# Fitting a helical minibinder to a plant thioredoxin domain protein

The surface we are looking at belongs to a thioredoxin domain-containing protein from flowering plants (Mesangiospermae). The binder covered two parts of it: a largely hydrophobic helix near the N-terminus, with an acidic stretch after it, and a patch around the WCRPC motif of the thioredoxin fold.

Here is the target: MRMGNIFTSLCFLSKLWSTNDDDDDDDDSCCHVNFSGGNVTLITTKESWEQKIEEARKDNKIVIANFSASWCRPCKMIAPFYCELSEKQPSLRFLVVDVDELSDLSSSWEVKATPTFFFIKDGKKFDSLLGANKTELENKITTIIDSKTPCQP

And here is the starting minibinder, 92 residues long: SIIKKMRMYAKILEKTADKIEENNSKEAEKAFYKVAEKAENKLDKLYDKIGSEDFLILTFELKMLIKKGDGNFGEIKEVLEDISEFLRKAAQ

Predicted complex (target, then binder):
């Protein structure tokens, strides 16, 4: 392959992506944080997933499962908020599922992008949210809390 | 404005898809993957403002293709074109 054609294409492309967004590689470099802060449990194995779902079923607790990836910017942007929610709502069980570690599970639950939040009762999904929408996430949690019988400590 | 940004990115994505070459040396492949990665990073930031599920699915597909990295530039070009079309429609 001739180097001249490739060089011309790469030079052109570099100029295209250098325009009015002057962010200097900006926030992306700081966003490789994985999350087990707050009352959130990180799930990287099928065994741990099954254990946490069974524990929640025995305790009659609803699970929120955040299917996420460490390289996913929307996941990183919503993660502090997710951790905050977990502290505010100790009656719910908050999980983060690493889609790279649990690819079979992610496929079987039809995860099409990250983040995807599933709301699970008795091991069965009853609601979901695709994307990093903080307002919708909080709204769904509030609806769950407002509709529950008080069985909290 | 967000509309102007969407129009700008739609145009830039179309041109990027046109210029990405296939059947390259390993060095050239790496360089084209870096261009695709830069594009994907900028699109992630645009998602912060758009918030569309369809847009997220498309950009996630692009990211997965970049991670696979098996010379799949035909698929990358197609997804870039799909994202460009999405932004063009959204900016109308």
């Amino acid at each position: 392959m001739r180097m001249g054609n490739i060089f011309t294409s790469l030079c052109f492309l570099s100029k295209l992506w250098s325009t009015n967004d002057d962010d200097d590689d900006d926030d992306d470099s700081c966003c490789h944080v994985n999350f087990s802060g707050g009352n959130v449990t990180l799930i990287t194995t099928k065994e741990s997933w099954e254990q946490k779902i069974e524990e929640a079923r025995k305790d009659n607790k609803i699970v929120i499962a955040n299917f996420s990836a460490s390289w996913c910017r929307p996941c990183k942007m919503i993660a502090p908020f997710y951790c905050e929610l977990s502290e505010k709502q100790p009656s719910l069980r908050f999980l983060v599922v690493d889609v790279d570690e649990l690819s079979d599970l992610s496929s079987s639950w039809e995860v099409k992008a990250t983040p995807t939040f599933f709301f699970i009762k008795d091991g069965k999904k009853f609601d979901s949210l695709l994307g990093a929408n903080k307002t919708e996430l909080e709204n769904k949690i509030t609806t769950i809390i407002d509709s529950k019988t008080p069985c909290q400590p | 404005s967000i509309i102007k940004k969407m129009r700008m990115y739609a145009k830039i994505l179309e041109k990027t898809a046109d210029k990405i070459e296939e059947n390259n040396s390993k060095e050239a492949e790496k360089a084209f993957y870096k261009v695709a990665e830069k594009a994907e990073n900028k699109l992630d930031k645009l998602y912060d403002k758009i918030g569309s599920e369809d847009f997220l699915i498309l950009t996630f597909e692009l990211k997965m293709l970049i991670k696979k990295g098996d010379g799949n530039f035909g698929e990358i070009k197609e997804v870039l074109e799909d994202i460009s079309e999405f932004l063009r429609k959204a900016a109308q």

All the structures and outcomes you will meet were computed rather than measured, so real binding may differ.

At the start, binder helices 1 and 2 lay along the target helix from I6 to W17. The far end of helix 2 met target R73 and P74, and helix 3 crossed target W71, A113 and L130. Each design was made from the best one so far, which I'll call the reference, and compared with it. Substitutions always refer to the binder.

## Around the target's W17

Computed for K15D with A39F: tighter binding to the target. In helix 1, K15 had leaned against target F12 and L16, whereas the aspartate made no lasting contact. In helix 2, F39 met target W17 as the alanine had, now offering an aromatic ring. The whole binder also shifted, so I can't credit either substitution alone. This design became the reference.

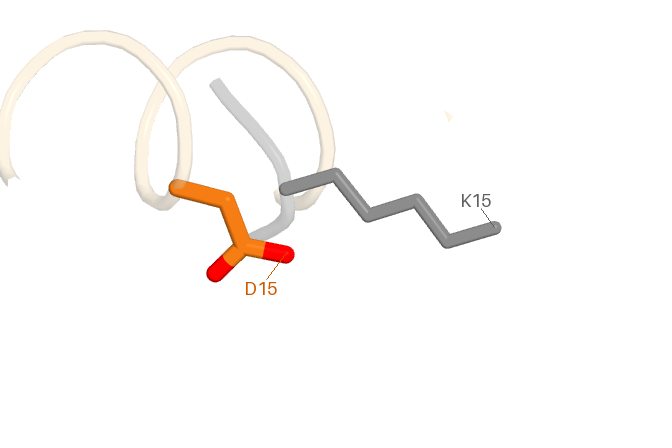
K15D, with the old binder laid onto the new pose, the old side chain gray and the new one orange; target residues, blue in close-ups, are too distant to be drawn here. Only one of the repeated predictions is pictured each time, with dashes for its possible hydrogen bonds; a bond that most other predictions lack is treated as absent in the text.

Swapping in Y9F, I20V and I57N left a far weaker predicted binder. Y9 had rested against target L13, L16 and W17, I20 against I6, and I57 against K112 and L130. The new design could not be placed reliably. A polar asparagine may have suited the target's L130 poorly, but any of the three could have been responsible.

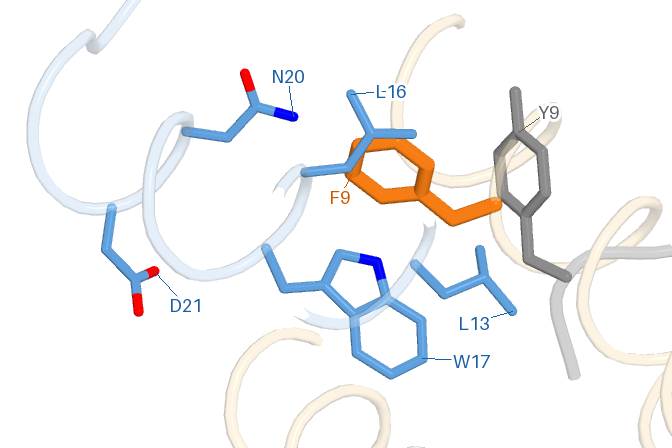
Y9F, shown with target L13, L16, W17, N20 and D21.

L13V, within the binding region of helix 1, had a neutral influence on predicted binding. The binder's leucine had touched the target's own L13, and valine touched both that residue and W17. Either aliphatic side chain seemed adequate, and the reference kept leucine.

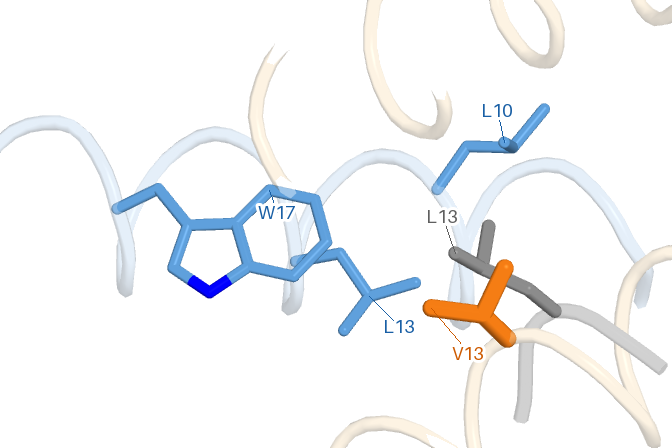
Binder L13V beside target L10, L13 and W17.

## Across the target helix and the thioredoxin loops

V35N, F60M and K67A together: a much worse binder in the prediction. V35 had sat against target L10, L13 and W17, F60 against W71 and K112 to T114, and K67 against W71. No trustworthy arrangement emerged afterwards. Putting an amide on a hydrophobic face while removing an aromatic ring may have disturbed both halves of the interface.

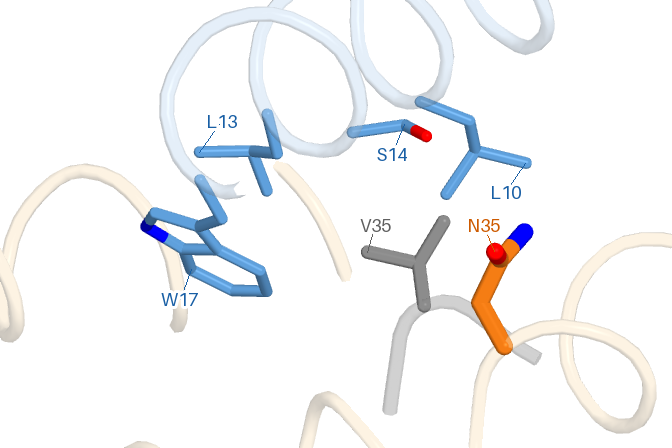
V35N, laid onto the earlier design's pose, with target L10, L13, S14 and W17.

When L56Y was introduced, the modelled complex was weaker. This helix 3 leucine had contacted target A113 and L130. Tyrosine kept both, reached T114 and G131, and hydrogen-bonded to the T114 backbone. However, binder D44 and Y47 lost their packing against target R73 and P74, and binder K45 lost its salt bridge to D24. The larger ring apparently fitted at the expense of helix 2.

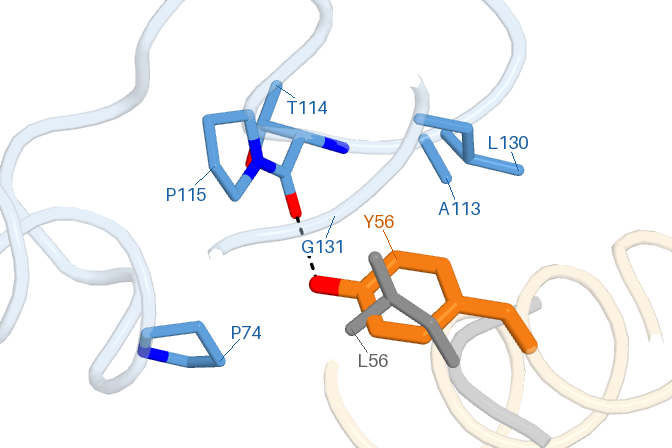
L56Y among target P74, A113, T114, P115, L130 and G131.

## Along the target's N-terminal helix

For K19L, the computation gave tighter binding. The helix 1 lysine had touched target I6, and leucine touched S9 as well. Binder I12 moved from target F12 to W17, among other rearrangements. An uncharged, hydrophobic side chain plausibly made a better neighbour for the target's isoleucine. K19L was carried forward.

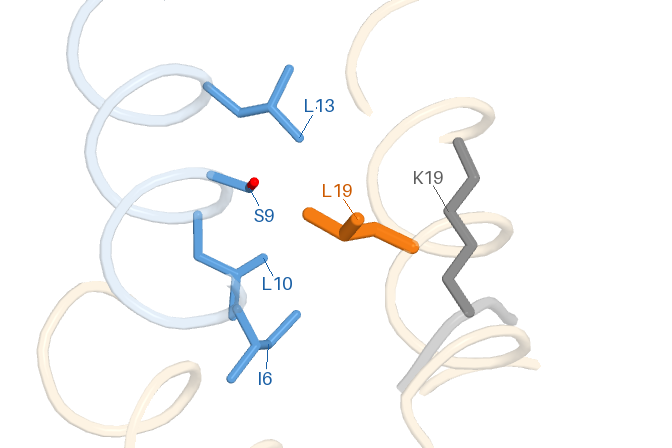
K19L, with the old binder laid onto the new pose, near target I6, S9, L10 and L13.

With V35L swapped in, the binder ended up weaker in the prediction. In the current reference, this helix 2 valine lay against target L10, C11 and S14. Leucine lost C11, and nearby binder A31 and K34 let go of target I6 and F7, although E27 picked up F7. Hydrophobicity alone seemed insufficient, perhaps because the space favored a compact side chain.

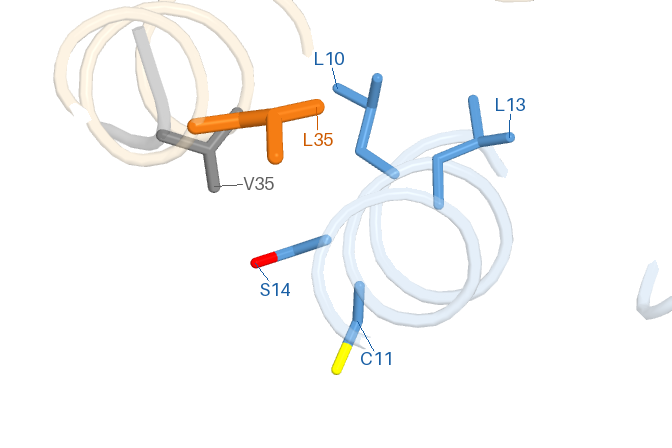
V35L facing target L10, C11, L13 and S14.

K42H, further along helix 2, disfavored modelled binding. Lysine had lain against target W17 while forming a salt bridge with D21. Histidine kept the tryptophan contact but offered D21 only a hydrogen bond, and helix 1 contacts shifted too. Histidine is shorter and mostly neutral, so the lost charge pairing is a likely explanation.

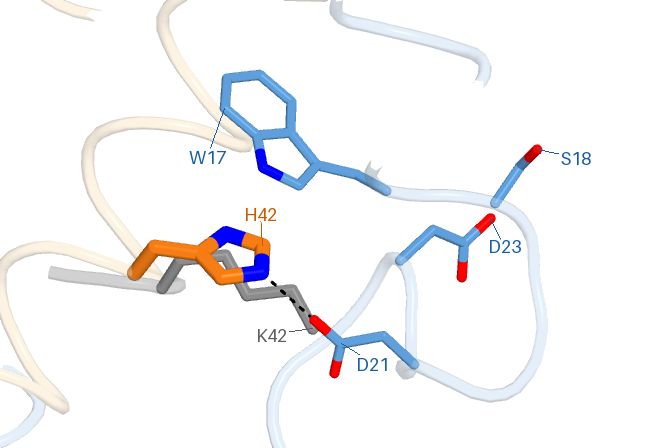
K42H with target W17, S18, D21 and D23.

## Helix 2, from target W71 to F7

E40H: a better binder, as computed. The glutamate had no persistent partner, whereas histidine settled against target W71. Binder D44 gained a hydrogen bond to the R73 backbone and contact with P74, and binder K45 met R73, while some contacts with the target helix dropped away. A ring probably suited the tryptophan's flat surface better than a carboxylate. This became the reference.

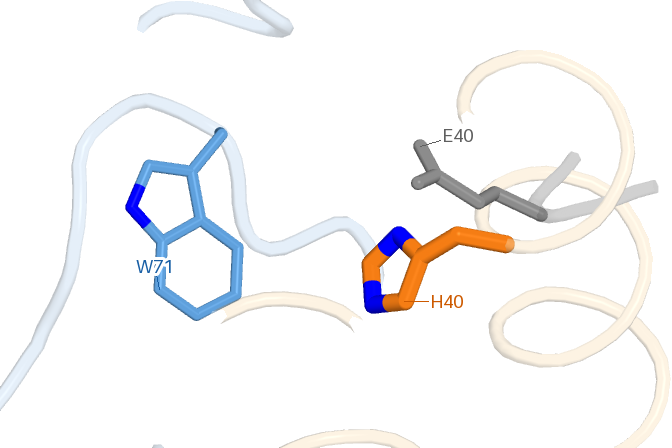
E40H next to target W71.

When E27Q and A31L were introduced, the predicted complex was essentially no different in strength. E27 had only grazed target F7, and A31 had only grazed L10. Glutamine now rested on F7, and leucine on both, while binder L19 lost target S9. The contacts don't explain why the added packing brought no benefit. Neither substitution was kept.

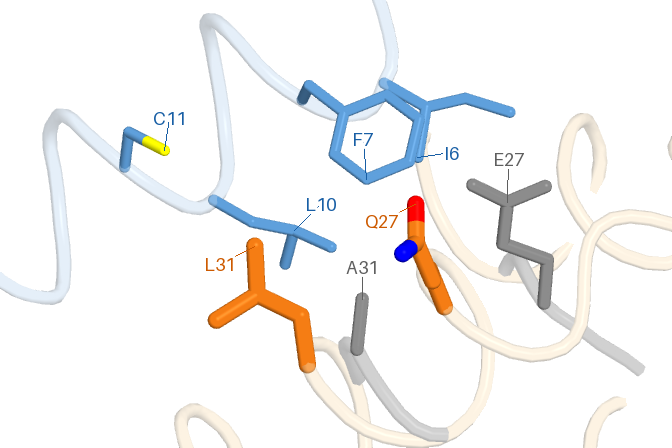
A31L and E27Q with target I6, F7, L10 and C11.

## The thioredoxin loops and the tip of the target helix

Computed for L56V: much weaker binding. Leucine had contacted target A113 in this reference, and valine touched A113, L130 and G131. Elsewhere, binder D48 lost its salt bridge with target R73. Perhaps the shorter, branched side chain changed how the binder sat, though the contacts hardly account for so large a drop.

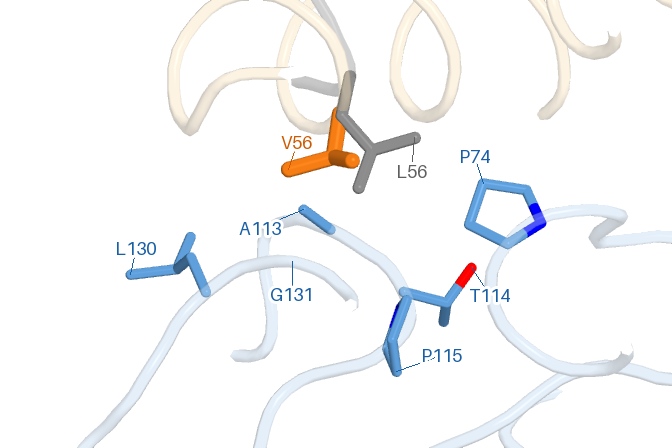
L56V surrounded by target P74, A113, T114, P115, L130 and G131.

Swapping in N23L, F39A and F60Y produced a stronger predicted binder. In the loop after helix 1, N23 had lacked a stable contact, and leucine found target I6. Position 39 returned to alanine and still touched W17, while Y60 kept the phenylalanine's partners, target W71 and K112 to T114. Binder T16 also gained a hydrogen bond to W17. The hydrophobic contact with I6 is an appealing explanation, but no design isolated it. All three substitutions went forward.

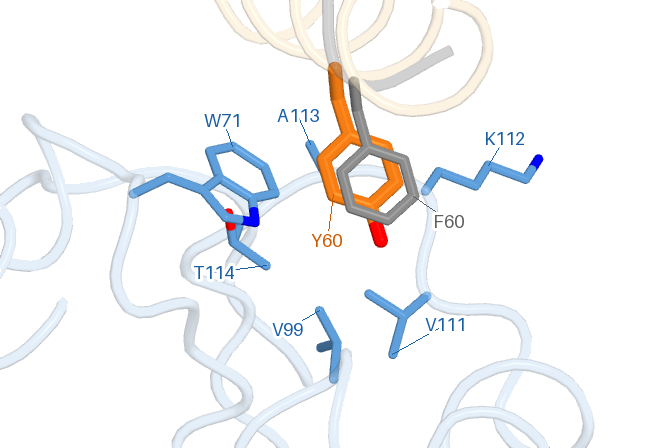
F60Y with target W71, V99, V111, K112, A113 and T114.

A31E and H40F, within the binding region of helix 2, strongly disfavored predicted binding. A31 had brushed target F7 and L10, and glutamate now lay against F7, bringing charge to a hydrophobic spot. F40 failed to hold the histidine's contact with target W71. Binder D44 traded its hydrogen bond to the R73 backbone and its P74 contact for other bonds to R73. Either substitution could have done the damage, which new salt bridges did not offset.

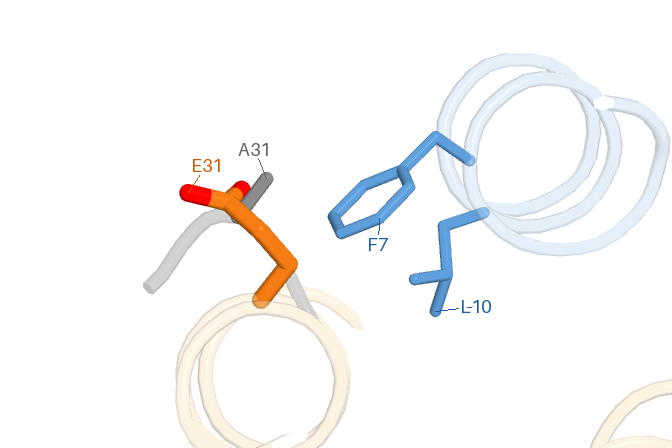
A31E beside target F7 and L10.

## In and around the W71 patch

E22R, F32Y and M64Y: a worse binder by prediction. E22 had skimmed target M1 and I6, while arginine lay against I6 and hydrogen-bonded to S9 and the G4 backbone. Position 32 stayed on target L10. M64 had touched only W71, and tyrosine added V99 and V111 to A113, with a hydrogen bond to the V111 backbone. Yet binder H40 lost W71, and D44 again rearranged at R73. The local gains may have displaced more useful contacts, though I can't assign that to one substitution.

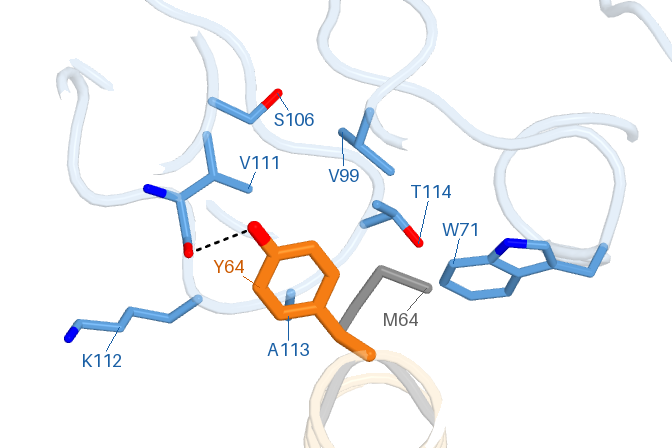
M64Y, with the old binder laid onto the new pose, among target W71, V99, S106 and V111 to T114.

When L56F was introduced, the computed complex was far weaker. Leucine had nestled against target A113 and L130, and with phenylalanine the binder had no dependable placement. A rigid ring was probably too bulky here. Tyrosine's hydrogen bond may have softened that penalty earlier, although that was against a different reference.

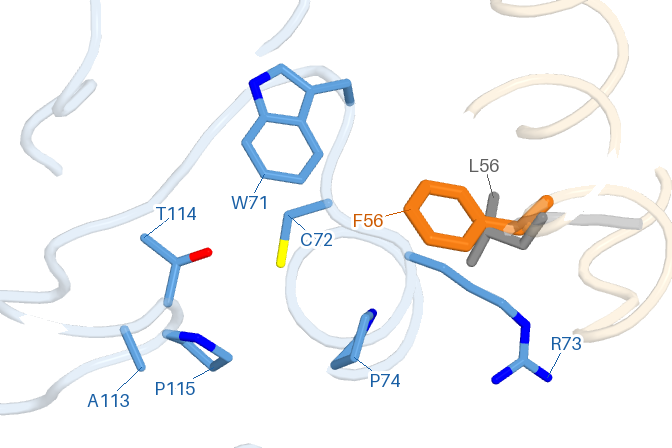
L56F with target W71 to P74 and A113 to P115.

For K67Y, the computation gave weaker binding. This helix 3 lysine had formed a salt bridge with target D100, and tyrosine found no regular partner. With no other contacts changing, the loss of the charge pair is the simplest reading.

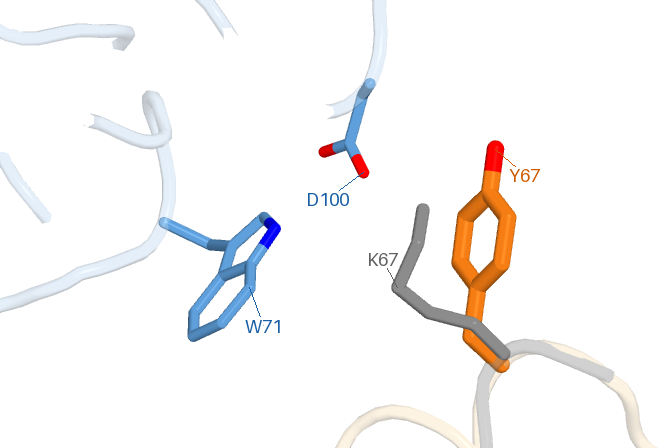
K67Y near target W71 and D100.

## The whole interface

The best design overall was the one that introduced N23L, F39A and F60Y, and its predicted binding was far better than that of the start. It differed from the start by K15D, K19L, N23L, E40H and F60Y, since position 39 had returned to alanine.

Here is its sequence: SIIKKMRMYAKILEDTADLIEELNSKEAEKAFYKVAEKAHNKLDKLYDKIGSEDFLILTYELKMLIKKGDGNFGEIKEVLEDISEFLRKAAQ

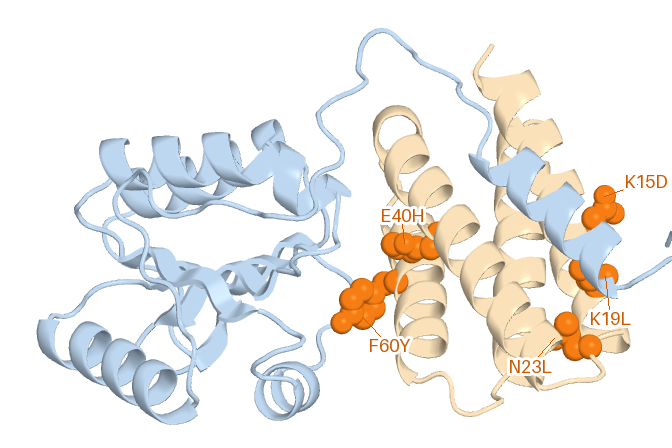
The whole final complex, with the target pale blue, the binder pale orange and the side chains that differ from the start as orange spheres.

So what did this target want? Along its N-terminal helix, the predictions favored a hydrophobic binder face: leucines at 19 and 23 near target I6, F32 against L10, and a compact valine at 35. Of those leucines, only L19 was tested alone. Binder Y9, I12, L13 and A39 surrounded target W17, with T16 supplying a hydrogen bond, and position 13 accepted valine too.

On the thioredoxin patch, the predictions favored histidine at binder position 40 against target W71, and leucine at 56 against A113 and L130, where valine, phenylalanine and tyrosine all fared worse. Every reference carried an aromatic ring at 60, spanning target W71 and K112 to T114. Around these contacts, the favored design had lysines at 42, near target W17 and the acidic stretch, and at 67, opposite D100, with binder D44 and D48 engaging R73.

The predictions argued against resizing position 56, enlarging 35 or giving up those lysines, and more tentatively against putting polar or charged groups on the hydrophobic surfaces. Several designs gained local contacts and still lost predicted binding, so judge a substitution by what happens across the whole interface, especially where helix 2 meets target W71, R73 and P74.